Substitutions in a nanobody directed at an M23 family metallopeptidase

The target is an M23 family metallopeptidase from Bacillaceae, possibly a single domain of it: MFIRPSKGKIISGFRTKRRPNHHGIDIAQSGKINILAVANGKVSRSYTSKSYGEVIFVVHHINGQTWETVYSHLELGTRKVKVNQLVKQGQLLGYMGDTGYASRQHLHFELHKGRWNFNKTNAVNPLDFIES

The starting nanobody, numbered sequentially and not by an antibody scheme: EVQLVESGGGLVQAGGSLRLSCAASGRGIIVNIWGWFRQAPGKERTFVARIKAGSGSTYYADSVKGRFTISRDNAKNTVYLQMNSLKPEDTAIYYCAAKAKDGYGRYGMYWGQGTQVTVSS

Backbone model:
Amino acid sequence: MFIRPSKGKIISGFRTKRRPNHHGIDIAQSGKINILAVANGKVSRSYTSKSYGEVIFVVHHINGQTWETVYSHLELGTRKVKVNQLVKQGQLLGYMGDTGYASRQHLHFELHKGRWNFNKTNAVNPLDFIES
Amino acid sequence: EVQLVESGGGLVQAGGSLRLSCAASGRGIIVNIWGWFRQAPGKERTFVARIKAGSGSTYYADSVKGRFTISRDNAKNTVYLQMNSLKPEDTAIYYCAAKAKDGYGRYGMYWGQGTQVTVSS
């Protein structure tokens, strides 16, 4: 079971007609907004990406299924976790920002059933799996 | 193409000061966020400070609060890091980072080549 990764309004959905290559959801809220781990896991990546900006990847193993989550566009300098660090559900990962390919403050959140890969072949609609 | 070039590194005694600069170049570039990161020998690159170019809002790593000051000059497309009360553990390669909009209207994250700071005891 996955919690919501942040407060805010969903401003862009997964692989919509207007954005068929949008492999996650965008959640927006003004102010200082916590970004939370959606489940227990282990940080697989924590770095600055040209496109994702400040980004954290977390691998989860739940009931024999591997998942990977991506938390993008975090505020510069606010990533709180390092590669290989264990995290608990609800743990603060950083703050919502606008780094990378973001024109305004939001979280770009991806959920992969399996491991993340460059072609995003394991990406699924997070709205089918996270709490409302 | 967006390029960031750091300067101002060098050798300094513990307790001393240095001022780093980083200039951004590229046709039509607009920098939105400046950051400084550092990488000590054998360690990961870590965050030092950032400033938002528009608002001037700053944020610092705990290890440098009160000793380092980040500032910018929007007219020169330049960010500065004033480093006071330097300690041997501040020894690192310092990297400038920026979120910027290029001349084609595309946002991206960019890095400089780094400048060495060495603090002797």

All structures and binding outcomes here are computed predictions, and none has been measured.

1. The first mutant changes binder Ile33 to Arg in CDR1 and Gly108 to Ala in CDR3. Ile33 rests on target Leu76, while Gly108 grazes target Lys50, Gly100 and Tyr101. The mutant is far inferior by the score, so the starting design stays. It cannot be placed reliably on the target, perhaps because a long, charged arginine suits that leucine poorly.

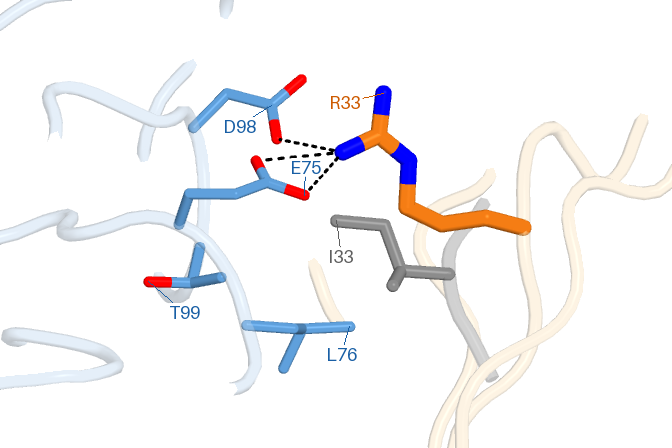
Ile33 to Arg, with the old side chain gray, the new one orange, and target Glu75, Leu76, Asp98 and Thr99 blue. Here and below, any dashes link polar atoms that lie close in one sampled model; the description keeps to bonds found in a majority of the models.

2. Gly108 to Ala is now paired with Lys99 to Asn, also in CDR3. Lys99 forms a salt bridge with target Asp98 and hydrogen bonds to the backbone of Asp98 and Ala102. Far superior by the score, this mutant becomes the best design so far. Asn99 bonds to the target backbone at Asp98 and Gly100, and Ala108 lies against target Lys50 and Tyr101, although binder Met109 loses target Gly100. The short amide, the added methyl group or both could explain the gain.

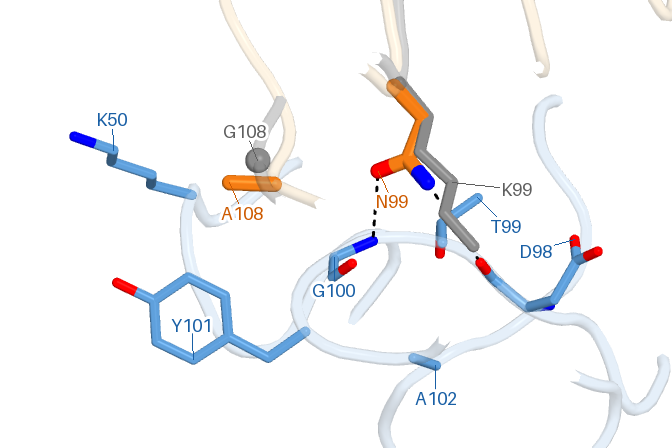
Lys99 to Asn and Gly108 to Ala beside target Lys50 and Asp98 through Ala102.

3. Next come Arg50 to Lys and Lys52 to Tyr in CDR2, with Asn99 to Leu and Tyr110 to Arg in CDR3. Arg50 forms a salt bridge with target Glu75, which Lys52 brushes; Asn99 bonds to the target backbone, and Tyr110 meets target Lys50. By the score the result is far inferior. Its placement is uncertain, but leucine cannot replace the amide's hydrogen bonds, and Arg110 may repel the target lysine.

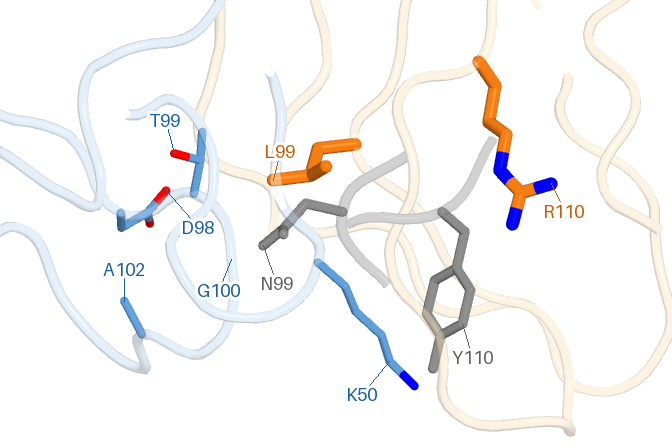
Asn99 to Leu and Tyr110 to Arg near target Lys50, Asp98 and Gly100.

4. This mutant takes Gly35 to Tyr in CDR1 and Tyr59 to Asn in CDR2. Both old residues lightly touch target Leu76. It proves far inferior by the score, with no dependable binding mode. There may be no room for a ring at position 35.

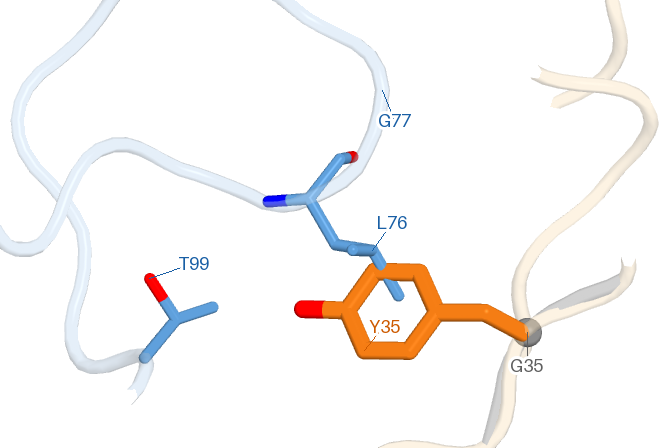
Gly35 to Tyr, laid onto the earlier design's pose, near target Leu76, Gly77 and Thr99.

5. Lys52 to Asn alters a residue at the edge of target Glu75, and Arg106 to Met a CDR3 residue lying on target Tyr101. The pair is far inferior by the score. Met106 keeps the tyrosine contact, whereas Asn52 has no lasting partner. Losing positive charge near the glutamate might matter, but the contacts hardly explain so large a drop.

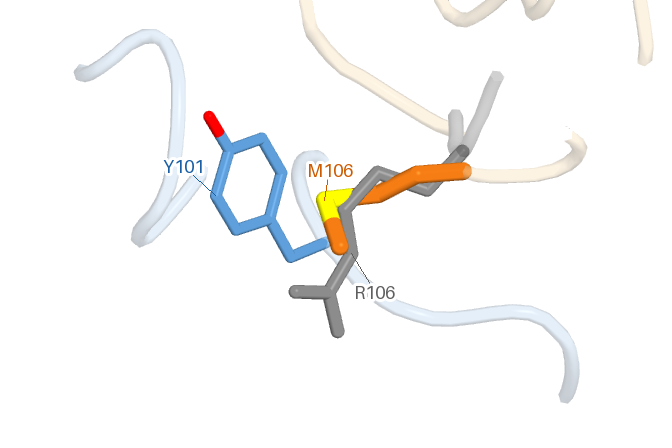
Arg106 to Met beside target Tyr101.

6. Gly35 to Met, bordering target Leu76, accompanies Ala108 to Ile, where alanine meets target Lys50 and Tyr101. This mutant is far inferior by the score and has no trustworthy pose. Crowding at position 35 is again plausible, though the branched isoleucine could contribute.

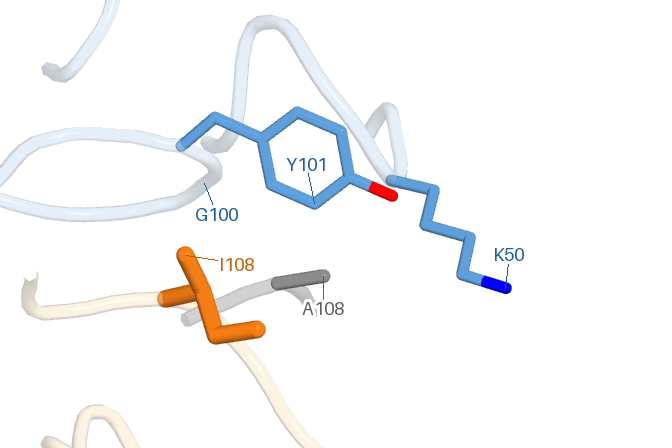
Ala108 to Ile near target Lys50, Gly100 and Tyr101.

7. The substitutions are Ile33 to Leu, Arg106 to Lys, Tyr107 to Leu and Ala108 to Val. In the best design so far, Ile33 contacts target Asp98, Arg106 target Tyr101, Tyr107 target Ser103, and Ala108 target Lys50 and Tyr101. The combination is inferior by the score. Leu33 turns to target Leu76 and Lys106 gains a hydrogen bond to target Tyr101, but Val108 loses that ring and Leu107 loses target Ser103. Looser CDR3 packing may outweigh the new bond.

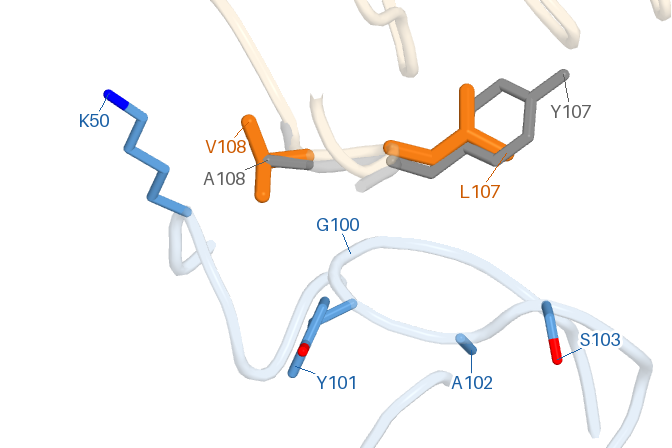
Tyr107 to Leu and Ala108 to Val near target Lys50, Tyr101 and Ser103.

8. Arg50 to Phe, Tyr107 to Gln and Tyr110 to Phe replace partners of target Glu75, Ser103 and Lys50, respectively. The mutant is far inferior by the score. Without a reliable model of the complex, the cause cannot be traced.

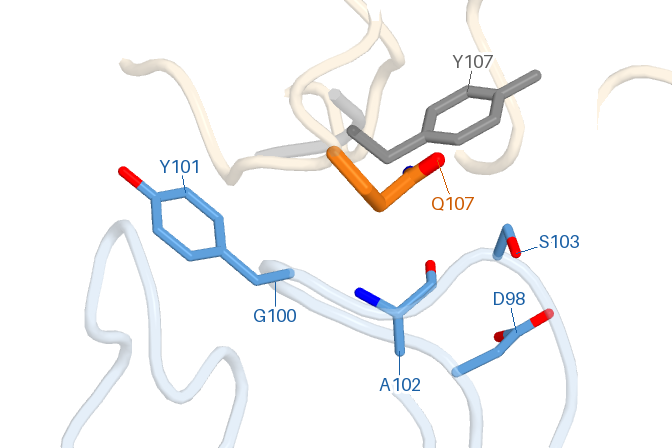
Tyr107 to Gln, laid onto the earlier design's pose, near target Tyr101, Ala102 and Ser103.

9. Asn99 to Ser and Tyr110 to Trp alter the backbone-binding amide and the ring against target Lys50. By the score, this pair is inferior. Trp110 keeps its contact and binder Asn32 gains a hydrogen bond to target Asp98, but Ser99 only skims target Asp98 and Gly100. Serine is probably too short to bridge them.

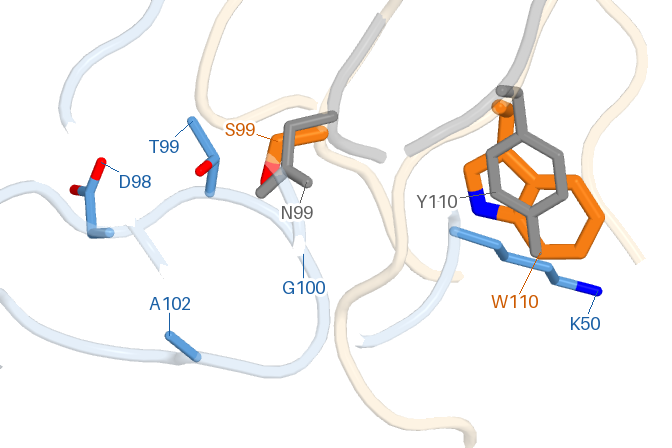
Asn99 to Ser and Tyr110 to Trp near target Lys50, Asp98 and Gly100.

10. Asn99 to Thr replaces the same amide, while Ala108 to Ser and Tyr110 to Lys replace two neighbors of target Lys50. The outcome is far inferior by the score, and no clear pose emerges. Threonine may lack the necessary reach, and facing lysines would be expected to repel.

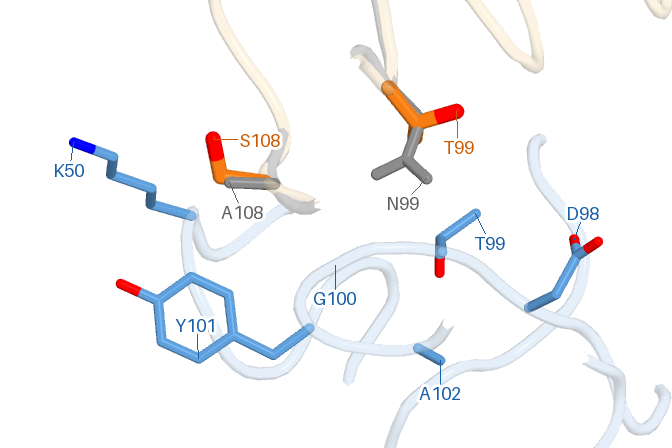
Asn99 to Thr and Ala108 to Ser, laid onto the earlier design's pose, near target Lys50 and Asp98 through Ala102.

11. This mutant combines Ile33 to Gln, Arg50 to Gly, Tyr59 to Ser and Tyr107 to Phe. Ile33 touches target Asp98, Arg50 pairs with target Glu75, Tyr59 skirts the target's Leu76 loop, and Tyr107 meets target Ser103. It is superior by the score, and all four substitutions are carried forward. Gln33 hydrogen bonds to target Asp98, Gly50 has no stable contact, and Ser59 and Phe107 touch only lightly. A hydrogen bond donor plausibly suits the aspartate better than a hydrocarbon does, and the Arg50 salt bridge appears dispensable here.

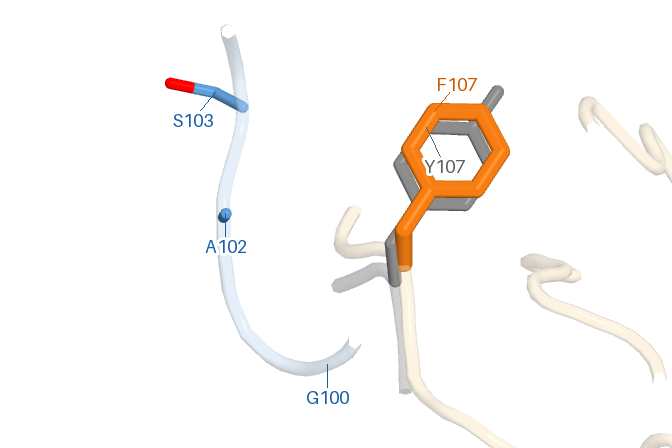
Tyr107 to Phe beside target Gly100, Ala102 and Ser103.

12. Asn32 to Phe, Gln33 to Val, Asn99 to Lys and Phe107 to Tyr follow. The first three old residues brush or bond to target Asp98, and Phe107 skims target Gly100 through Ala102. The mutant is far inferior by the score. Its pose is unresolved, but two nonpolar side chains near the aspartate may leave it short of partners.

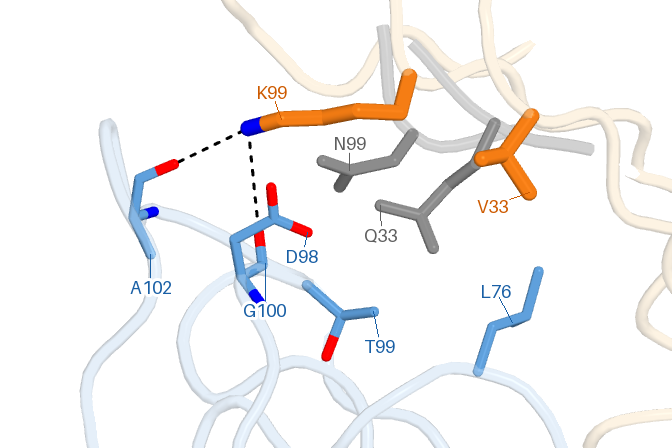
Asn99 to Lys and Gln33 to Val near target Leu76, Asp98 and Gly100.

13. Asn99 to Lys is tried with Arg106 to Asn, replacing the link to target Asp98 and Gly100 and a partner of target Tyr101. The result is about equal by the score and is not kept. Lys99 recovers its original salt bridge and backbone bonds, and Asn106 still meets target Tyr101. Binder Met109 gains packing while Ala108 loses some. Lysine and asparagine both seem workable at 99, suggesting that Ala108 mattered in mutant 2.

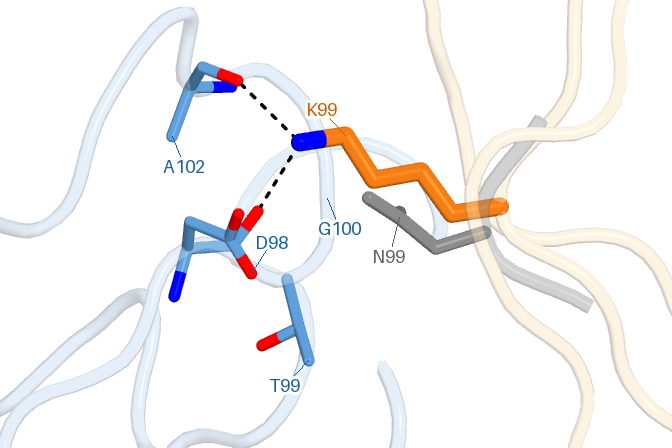
Asn99 to Lys beside target Asp98, Thr99, Gly100 and Ala102.

14. Gly35 to Pro and Ser59 to Thr, both bordering target Leu76, join Phe107 to Leu, near target Tyr101, and Tyr110 to Gln, against target Lys50. Far inferior by the score, the mutant has no convincing placement. Proline could distort the nanobody's backbone, and glutamine lacks the tyrosine's flat face.

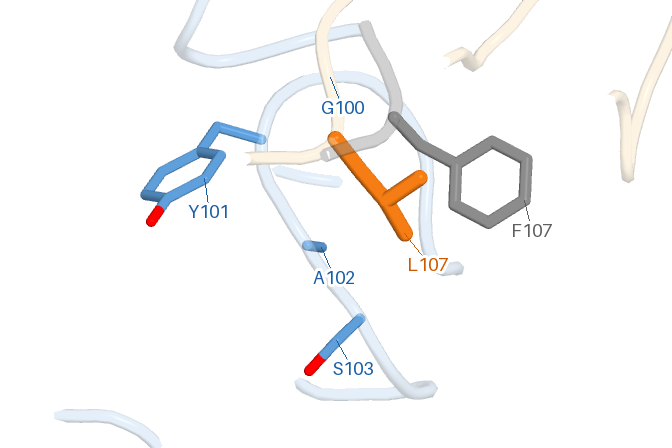
Phe107 to Leu near target Gly100 through Ser103.

15. The next mutant carries Ser59 to Thr, Asn99 to Ser, Phe107 to Tyr and Ala108 to Gly. Ser59 grazes target Leu76, and the others line the target loop from Asp98 to Ala102. It is far inferior by the score. Thr59 remains peripheral and Tyr107 packs more extensively, but Ser99 and Gly108 make only glancing contacts, and binder Arg106 leaves target Tyr101. The lost bonds and packing probably dominate.

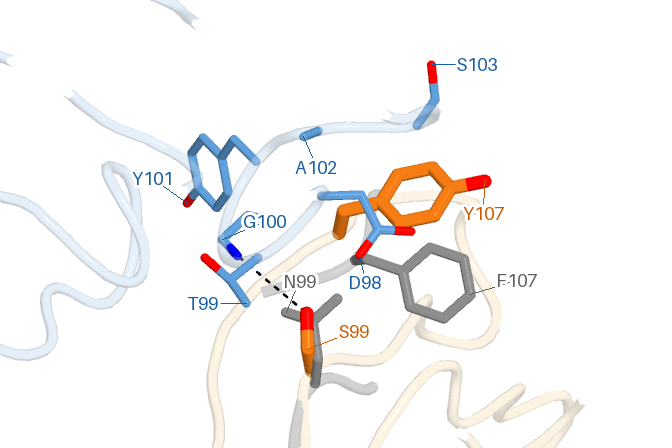
Phe107 to Tyr and Asn99 to Ser beside target Asp98 through Ser103.

16. Arg106 to Trp, Met109 to Pro and Tyr110 to Lys all fall in CDR3. Arg106 meets target Tyr101 and Tyr110 target Lys50, while Met109 lies on target Thr48 and Thr99 and shares a backbone hydrogen bond with target Lys50. By the score the mutant is far inferior. Its binding mode is unclear, but proline has no backbone NH and may break that pairing.

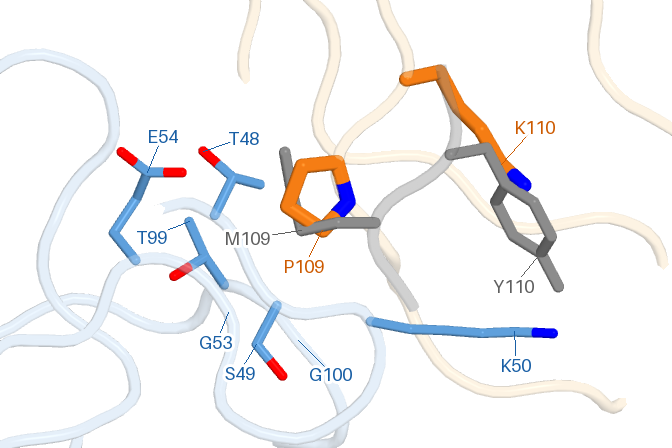
Met109 to Pro and Tyr110 to Lys near target Thr48, Lys50 and Thr99.

17. Gln33 to Asn shortens the donor to target Asp98, and Phe107 to Ile replaces the ring skimming target Gly100 through Ala102. This pair is inferior by the score. Asn33 keeps the hydrogen bond and Ile107 reaches target Ser103, but binder Arg106 loses target Tyr101, an indirect change that may explain the decline.

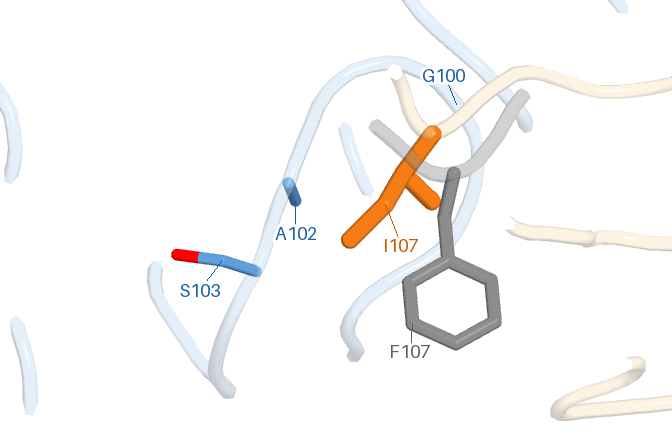
Phe107 to Ile beside target Gly100, Ala102 and Ser103.

18. Ser59 to Asn, Arg106 to Phe and Ala108 to Leu are made together. Ser59 just reaches target Leu76, the other two contact target Tyr101, and Ala108 also meets target Lys50. The mutant is superior by the score and is kept. Asn59 hydrogen bonds to the backbone of target Leu76, Phe106 lies on target Tyr101, and Leu108 covers target Lys50 and Ser51, while binder Met109 loses target Thr99. The new bond, the aromatic contact and leucine's reach may each help.

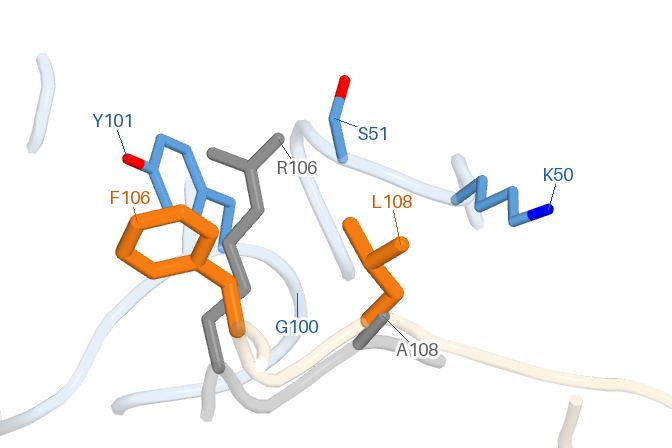
Ala108 to Leu and Arg106 to Phe near target Lys50, Ser51 and Tyr101.

Mutant 18 is the overall best, far superior to the start by the score: EVQLVESGGGLVQAGGSLRLSCAASGRGIIVNQWGWFRQAPGKERTFVAGIKAGSGSTNYADSVKGRFTISRDNAKNTVYLQMNSLKPEDTAIYYCAANAKDGYGFFLMYWGQGTQVTVSS

It carries Ile33 to Gln, Arg50 to Gly, Tyr59 to Asn, Lys99 to Asn, Arg106 to Phe, Tyr107 to Phe and Gly108 to Leu. In its confidently predicted interface, the unchanged binder Lys52 forms salt bridges with target Glu75 and Asp98.

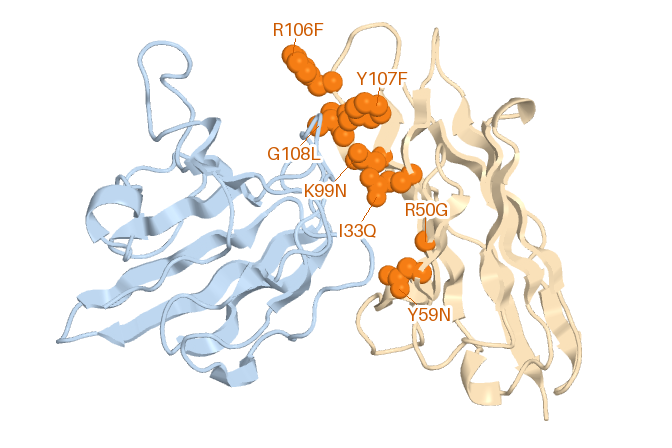
The final complex, with the target pale blue, the binder pale orange and side chains that differ from the start as orange spheres.

The predictions favor polar partners for the target's acidic residues and exposed loop backbone: glutamine at binder position 33, lysine at 52, and asparagine at 59 and 99, with lysine a plausible alternative at 99. Around these they favor aromatic and hydrophobic packing, with Phe106 on target Tyr101 and with Leu108, Met109 and Tyr110 around target Lys50. The binder's framework adds Phe37 and Phe47 on target Leu76, and Trp111 on target Thr48.

They disfavor mutants that replace binder Gly35 or Tyr110, or that place serine, threonine or leucine at 99, a beta-branched residue at 108, or proline at 109. Because every mutant carries several substitutions, these preferences for single positions remain inferences.